User: The target is the sterol-binding domain-containing protein from Bacillaceae, and the binder is a nanobody. How does the starting design sit?

Target: MTSAIENYTIQEISKKTATLMNEQPGPIKELGITYQFTIIDEDYAFQMHFDHGVVTVHEELSYEPACTLFLSGKSFKKLLIGQLNGTAAYMMGKLKVNGSLVHAIKMEGLLRQYELGRYFEK

Starting nanobody: QVQLVESGGGLVQAGGSLRLSCAASGFTSNGLLMWWYRQAPGKEREWVAAIFVDGDNIWYADSVKGRFTISRDNAKNTVYLQMNSLKPEDTAVYYCNVLDYSNRASQKRYWGQGTQVTVSA

Reply: All structures and binding changes here are computed predictions, not observations. Numbering is sequential along each chain. The binder's CDR1 and CDR2 cover target Ile40 and Phe70, with CDR2 also reaching Lys96. Framework Trp47 rests on target Asp41, and CDR3 forms salt bridges to target Asp43 and Glu64.

User: The first round changes binder Gly31 to Lys in CDR1 and Asn57 to Glu in CDR2. What happens?

Reply: Gly31 has no stable contact, and Asn57 lies against target Lys96. The pair comes out ahead in the prediction and becomes the parent sequence, the best so far. Lys31 hydrogen-bonds to target Asn98, while Glu57 touches target Gly93 and salt-bridges to Lys96. Either polar link could help, though the pose also shifts, bringing binder Tyr101 onto target Phe70.

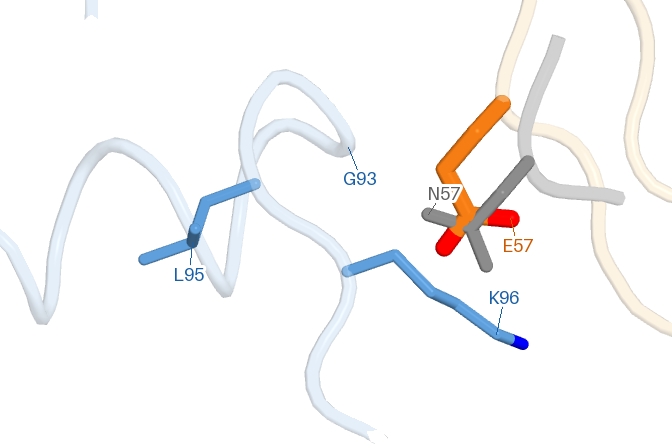
Asn57 to Glu near target Gly93, Leu95 and Lys96, with the old side chain gray, the new one orange and target residues blue. The close-ups each come from a single predicted structure, whose polar contacts are dashed; the text goes by what most predictions agree on, which may be fewer bonds.

User: What about Trp35 to Leu in CDR1, with Arg104 to Pro in CDR3?

Reply: Trp35 hydrogen-bonds to the backbone of target Ile40. Arg104 salt-bridges to target Glu64 and bonds to the backbone of Pro65 and Ala66. Predicted binding is much stronger, and both replacements are kept. Leu35 only grazes Ile40, but binder Trp47 now packs there. Pro104 sits against target Pro65, and its backbone bonds to target Gln36. Proline may stiffen the loop, or leucine may relieve crowding.

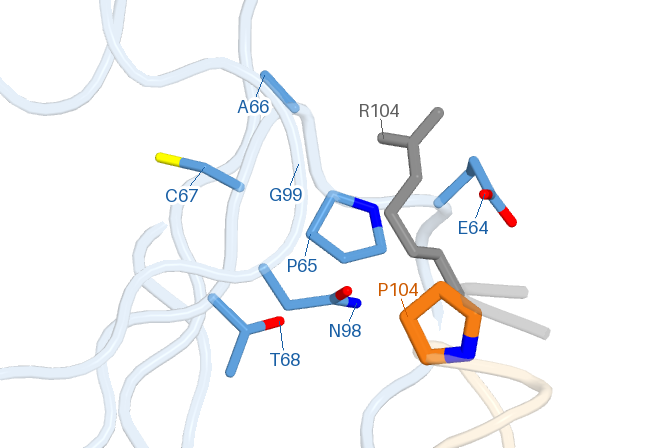
Arg104 to Pro, with target Glu64, Pro65 and Ala66.

User: And Trp59 to Ser in CDR2, with Tyr101 to Phe in CDR3?

Reply: Trp59 packs against target Ile40 and Lys94, and Tyr101 against target Phe70 and Asn98. The modelled interface deteriorates sharply, so the parent stays. Phe101 keeps tyrosine's contacts, whereas Ser59 scarcely reaches Ile40. Losing the broad indole ring is the likelier cause, though neither change is tested alone.

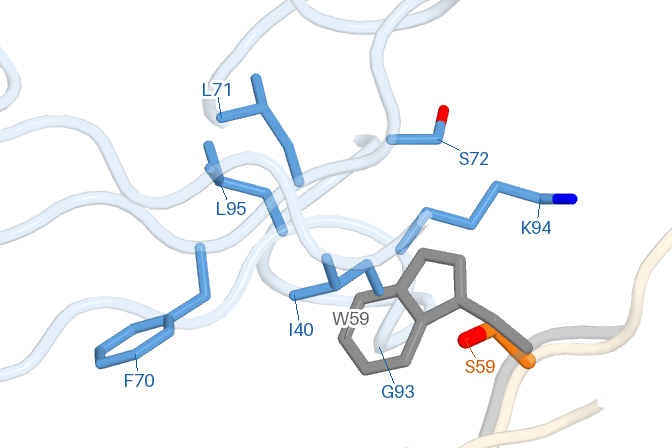
Trp59 to Ser, with target Ile40, Phe70 and Lys94.

User: Suppose Glu57 goes back to Asn, and CDR3's Ala105 to Arg.

Reply: Glu57 has its salt bridge to target Lys96, while Ala105 just brushes target Leu61, Tyr63 and Glu64. Predicted affinity increases, making this the new parent. Asn57 hydrogen-bonds to the backbone of target Gly93 and Leu95, and binder Ile58 gains a backbone bond to target Lys94. Arg105 bonds to the backbone of target Ser62 and lies along Tyr63 and Glu64. Together, these contacts apparently outweigh the lost salt bridge.

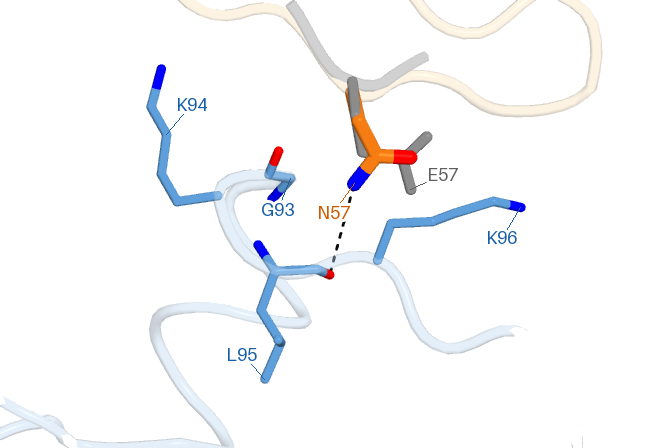
Glu57 to Asn, with target Gly93, Lys94, Leu95 and Lys96.

User: How do Trp59 to Asn and Arg105 to Trp fare?

Reply: Trp59 covers target Ile40 and Lys94, and Arg105 holds the target's Ser62 to Glu64 stretch. This variant comes out far behind in the prediction and is dropped. No reliable pose emerges, so new contacts are unknown. Disturbing two separate patches may be too much.

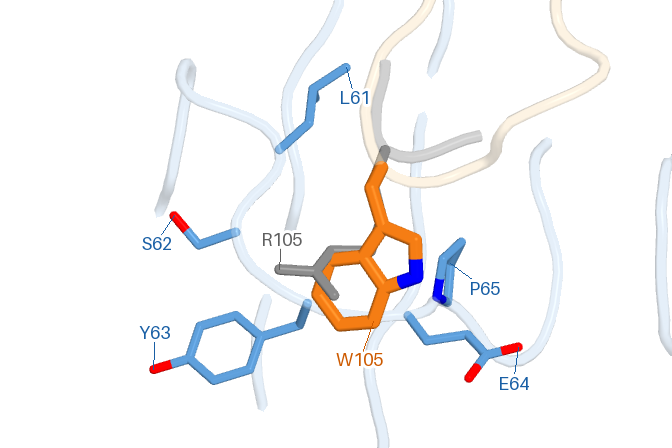
Arg105 to Trp, with target Ser62, Tyr63 and Glu64.

User: What of Leu99 to Phe and Arg105 to Thr, both in CDR3?

Reply: Leu99 hardly touches target Thr38, while Arg105 bonds to target Ser62. Predicted binding is about the same, and the parent is retained. Phe99 reaches target Thr38, Leu61 and Phe70, but Thr105 keeps only Glu64, and the backbone bonds from binder Ile58 and Pro104 disappear. Added packing may offset those losses.

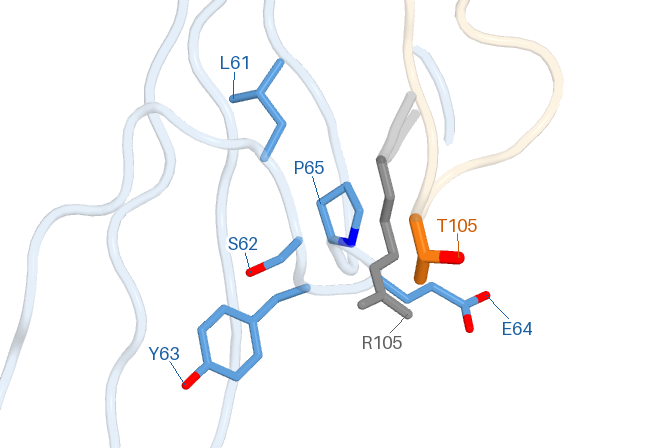
Arg105 to Thr, with target Ser62, Tyr63 and Glu64.

User: Now take CDR1's Leu33 to Val, with Arg105 to Trp.

Reply: Leu33 rests on target Ile40, and Arg105 spans target Ser62 to Glu64. The pair is predicted to impair binding greatly and is discarded. Val33 still meets Ile40, while Trp105 touches only Glu64. Both variants with Trp105 fare poorly, suggesting a bulky ring suits this polar loop badly, but each carries another replacement.

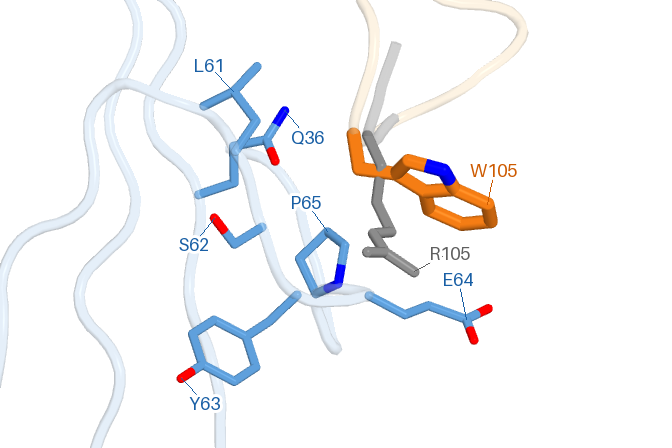
Arg105 to Trp, with target Gln36, Ser62, Tyr63 and Glu64.

User: What follows from Lys31 to Thr, with Ser106 to Arg in CDR3?

Reply: Lys31 hydrogen-bonds to target Asn98, and Ser106 has no lasting contact. Predicted affinity decreases, so neither is kept. Neither new side chain engages the target, and binder Asp54 and Ile58 lose their backbone bonds. Threonine is probably too short to reach Asn98, although Arg106 could contribute indirectly.

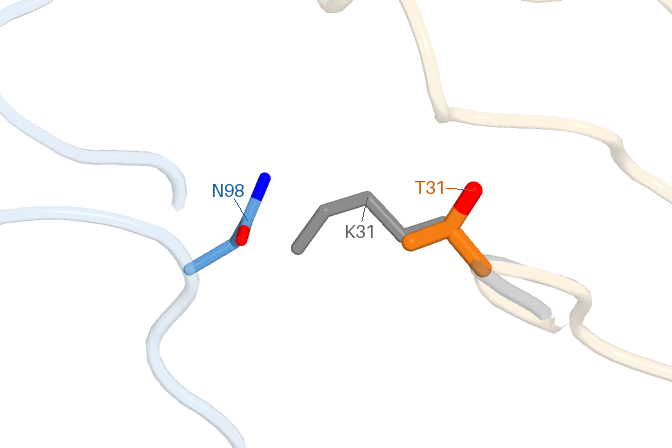
Lys31 to Thr, with target Asn98.

User: And Ala50 to Ile with Phe52 to Ile, in CDR2?

Reply: Ala50 skims target Ile40, while Phe52 packs on target Phe70 and Lys96. Predicted binding is far weaker, leaving the parent in place. The model finds no dependable pose. Branched isoleucine might crowd position 50, or fail to replace the flat ring at 52.

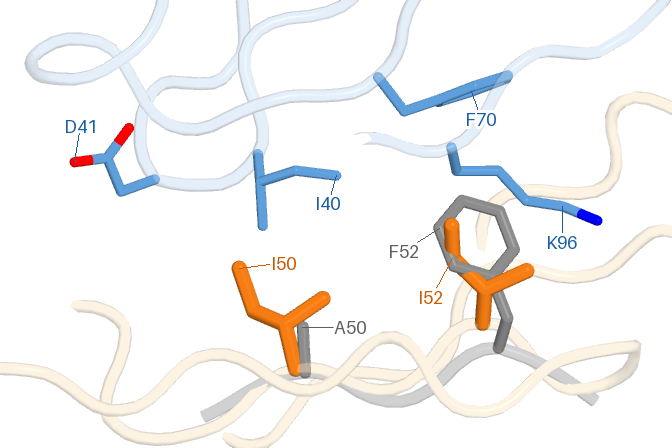
Ala50 to Ile and Phe52 to Ile, laid onto the parent's pose, with target Ile40, Asp41, Phe70 and Lys96.

User: Consider CDR2's Ile58 to Thr, with Pro104 back to Arg.

Reply: Ile58 makes a backbone bond to target Lys94. Pro104 makes one to target Gln36 and touches Pro65. The variant comes out behind in the prediction and is set aside. Both bonds vanish, and Arg104 touches Pro65 without regaining its salt bridge. That fits proline shaping the loop, though Thr58 may share the cost.

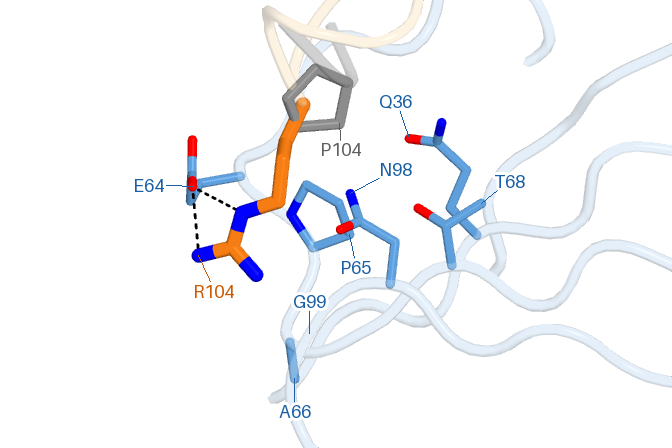
Pro104 to Arg, with target Gln36, Glu64 and Pro65.

User: What about Phe52 to Leu and Leu99 to Thr?

Reply: Phe52 lies against target Phe70 and Lys96, and Leu99 brushes target Thr38. Predicted affinity decreases steeply, so the parent stands. Leu52 keeps Lys96 but loses Phe70, Thr99 makes no stable contact, and binder Asp54 and Ile58 lose their backbone bonds. Aromatic packing on Phe70 seems hard to replace, though the smaller, polar Thr99 may also matter.

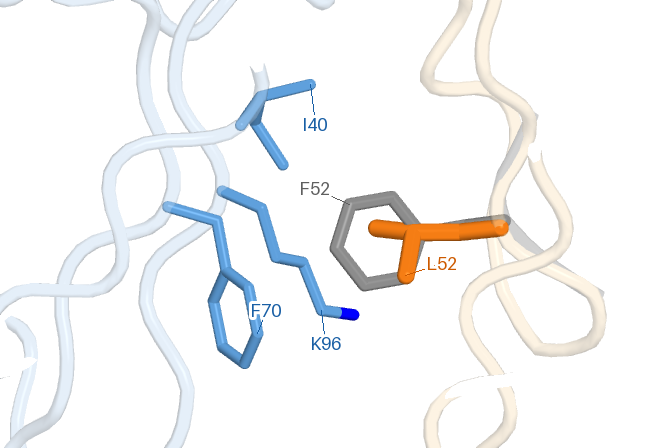
Phe52 to Leu, with target Ile40, Phe70 and Lys96.

User: How about Leu33 to His and Trp59 to Arg?

Reply: Both original residues pack against target Ile40, and Trp59 also meets Lys94. The modelled interface deteriorates severely, and the pair is rejected. No trustworthy pose remains. Polar groups plausibly suit the hydrophobic Ile40 poorly, and arginine would bring positive charge near target Lys94.

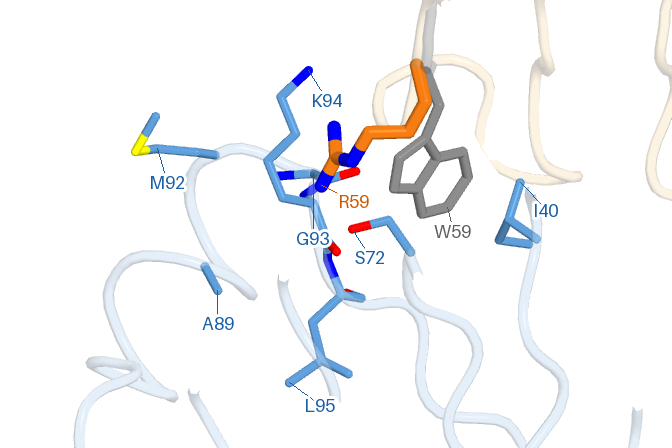
Trp59 to Arg, laid onto the parent's pose, with target Ile40, Gly93 and Lys94.

User: And Phe52 to His with Tyr101 to Lys?

Reply: Both rings meet target Phe70, with Phe52 also on Lys96 and Tyr101 on Asn98. These replacements come out far behind in the prediction and are not kept. The pose is too uncertain to assign contacts, but putting polar side chains on both sides of Phe70 probably removes useful hydrophobic cover.

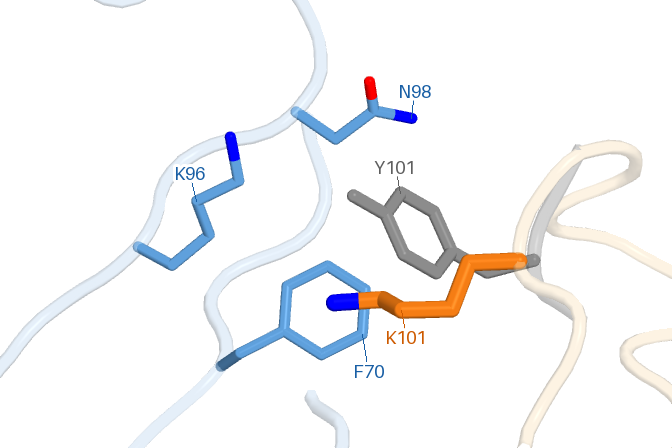
Tyr101 to Lys, laid onto the parent's pose, with target Phe70, Lys96 and Asn98.

User: What happens with Arg105 to Asp and Arg109 to Leu, in CDR3?

Reply: Arg105 lies along target Ser62 to Glu64, and Arg109 salt-bridges to target Asp43. Predicted binding is much weaker, so the parent holds. Both new residues make only glancing contact, and several backbone bonds elsewhere are lost. Leucine cannot pair with Asp43, and aspartate may be repelled by target Glu60 and Glu64.

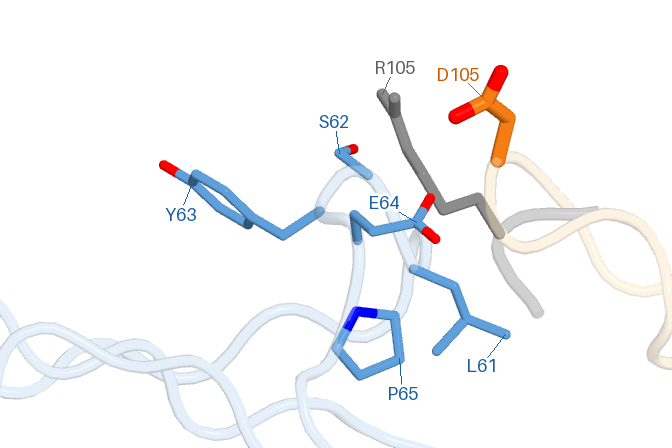
Arg105 to Asp, with target Leu61, Ser62, Tyr63 and Glu64.

User: And Leu33 to Ile with Arg109 to Lys?

Reply: Leu33 touches target Ile40, and Arg109 pairs with target Asp43. Predicted affinity is essentially unchanged, and the parent remains. Ile33 packs on target Phe70 instead, and Lys109 preserves the salt bridge, although binder Ile58 loses its backbone bond. Keeping each position's chemistry appears sufficient.

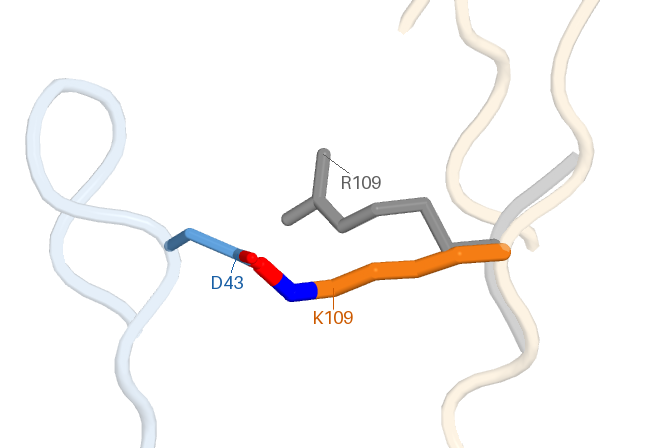
Arg109 to Lys, with target Asp43.

User: Which design is best overall, and what does this target want?

Reply: The fourth round's design leads, with far stronger predicted binding than the start and a confidently modelled interface. It carries Gly31 to Lys, Trp35 to Leu, Arg104 to Pro and Ala105 to Arg.

Final nanobody: QVQLVESGGGLVQAGGSLRLSCAASGFTSNKLLMLWYRQAPGKEREWVAAIFVDGDNIWYADSVKGRFTISRDNAKNTVYLQMNSLKPEDTAVYYCNVLDYSNPRSQKRYWGQGTQVTVSA

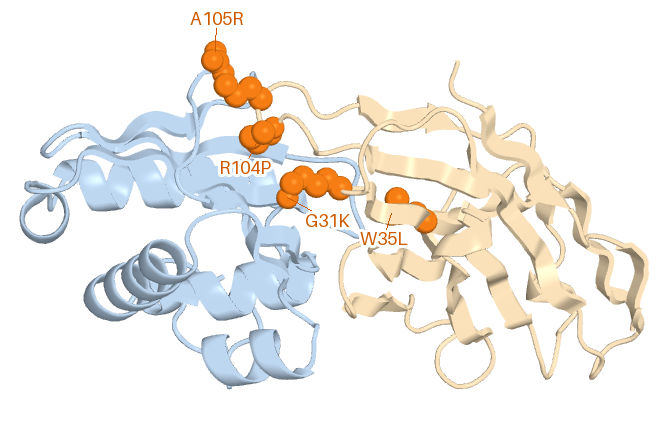
The whole final complex, with the target pale blue, the binder pale orange and side chains that differ from the start as orange spheres.

Because replacements come in pairs, individual roles are inferred. The predictions favor hydrophobic cover over target Ile40 and Phe70, supplied by binder Leu33 or Ile33 and the aromatic Trp47, Phe52, Trp59 and Tyr101, with leucine at 35 alongside.

Around that core, they favor polar partners: binder Lys31 for target Asn98, Asp54 for target Lys96, Asn57 for the backbone of target Gly93 and Leu95, and arginine or lysine at 109 for target Asp43. In CDR3, they favor proline at 104 and arginine at 105, with Thr105 tolerated alongside Phe99.

They argue against shrinking binder Phe52 or Trp59, putting polar or charged side chains into the hydrophobic core, placing tryptophan or aspartate at 105, and removing the positive charge at 109.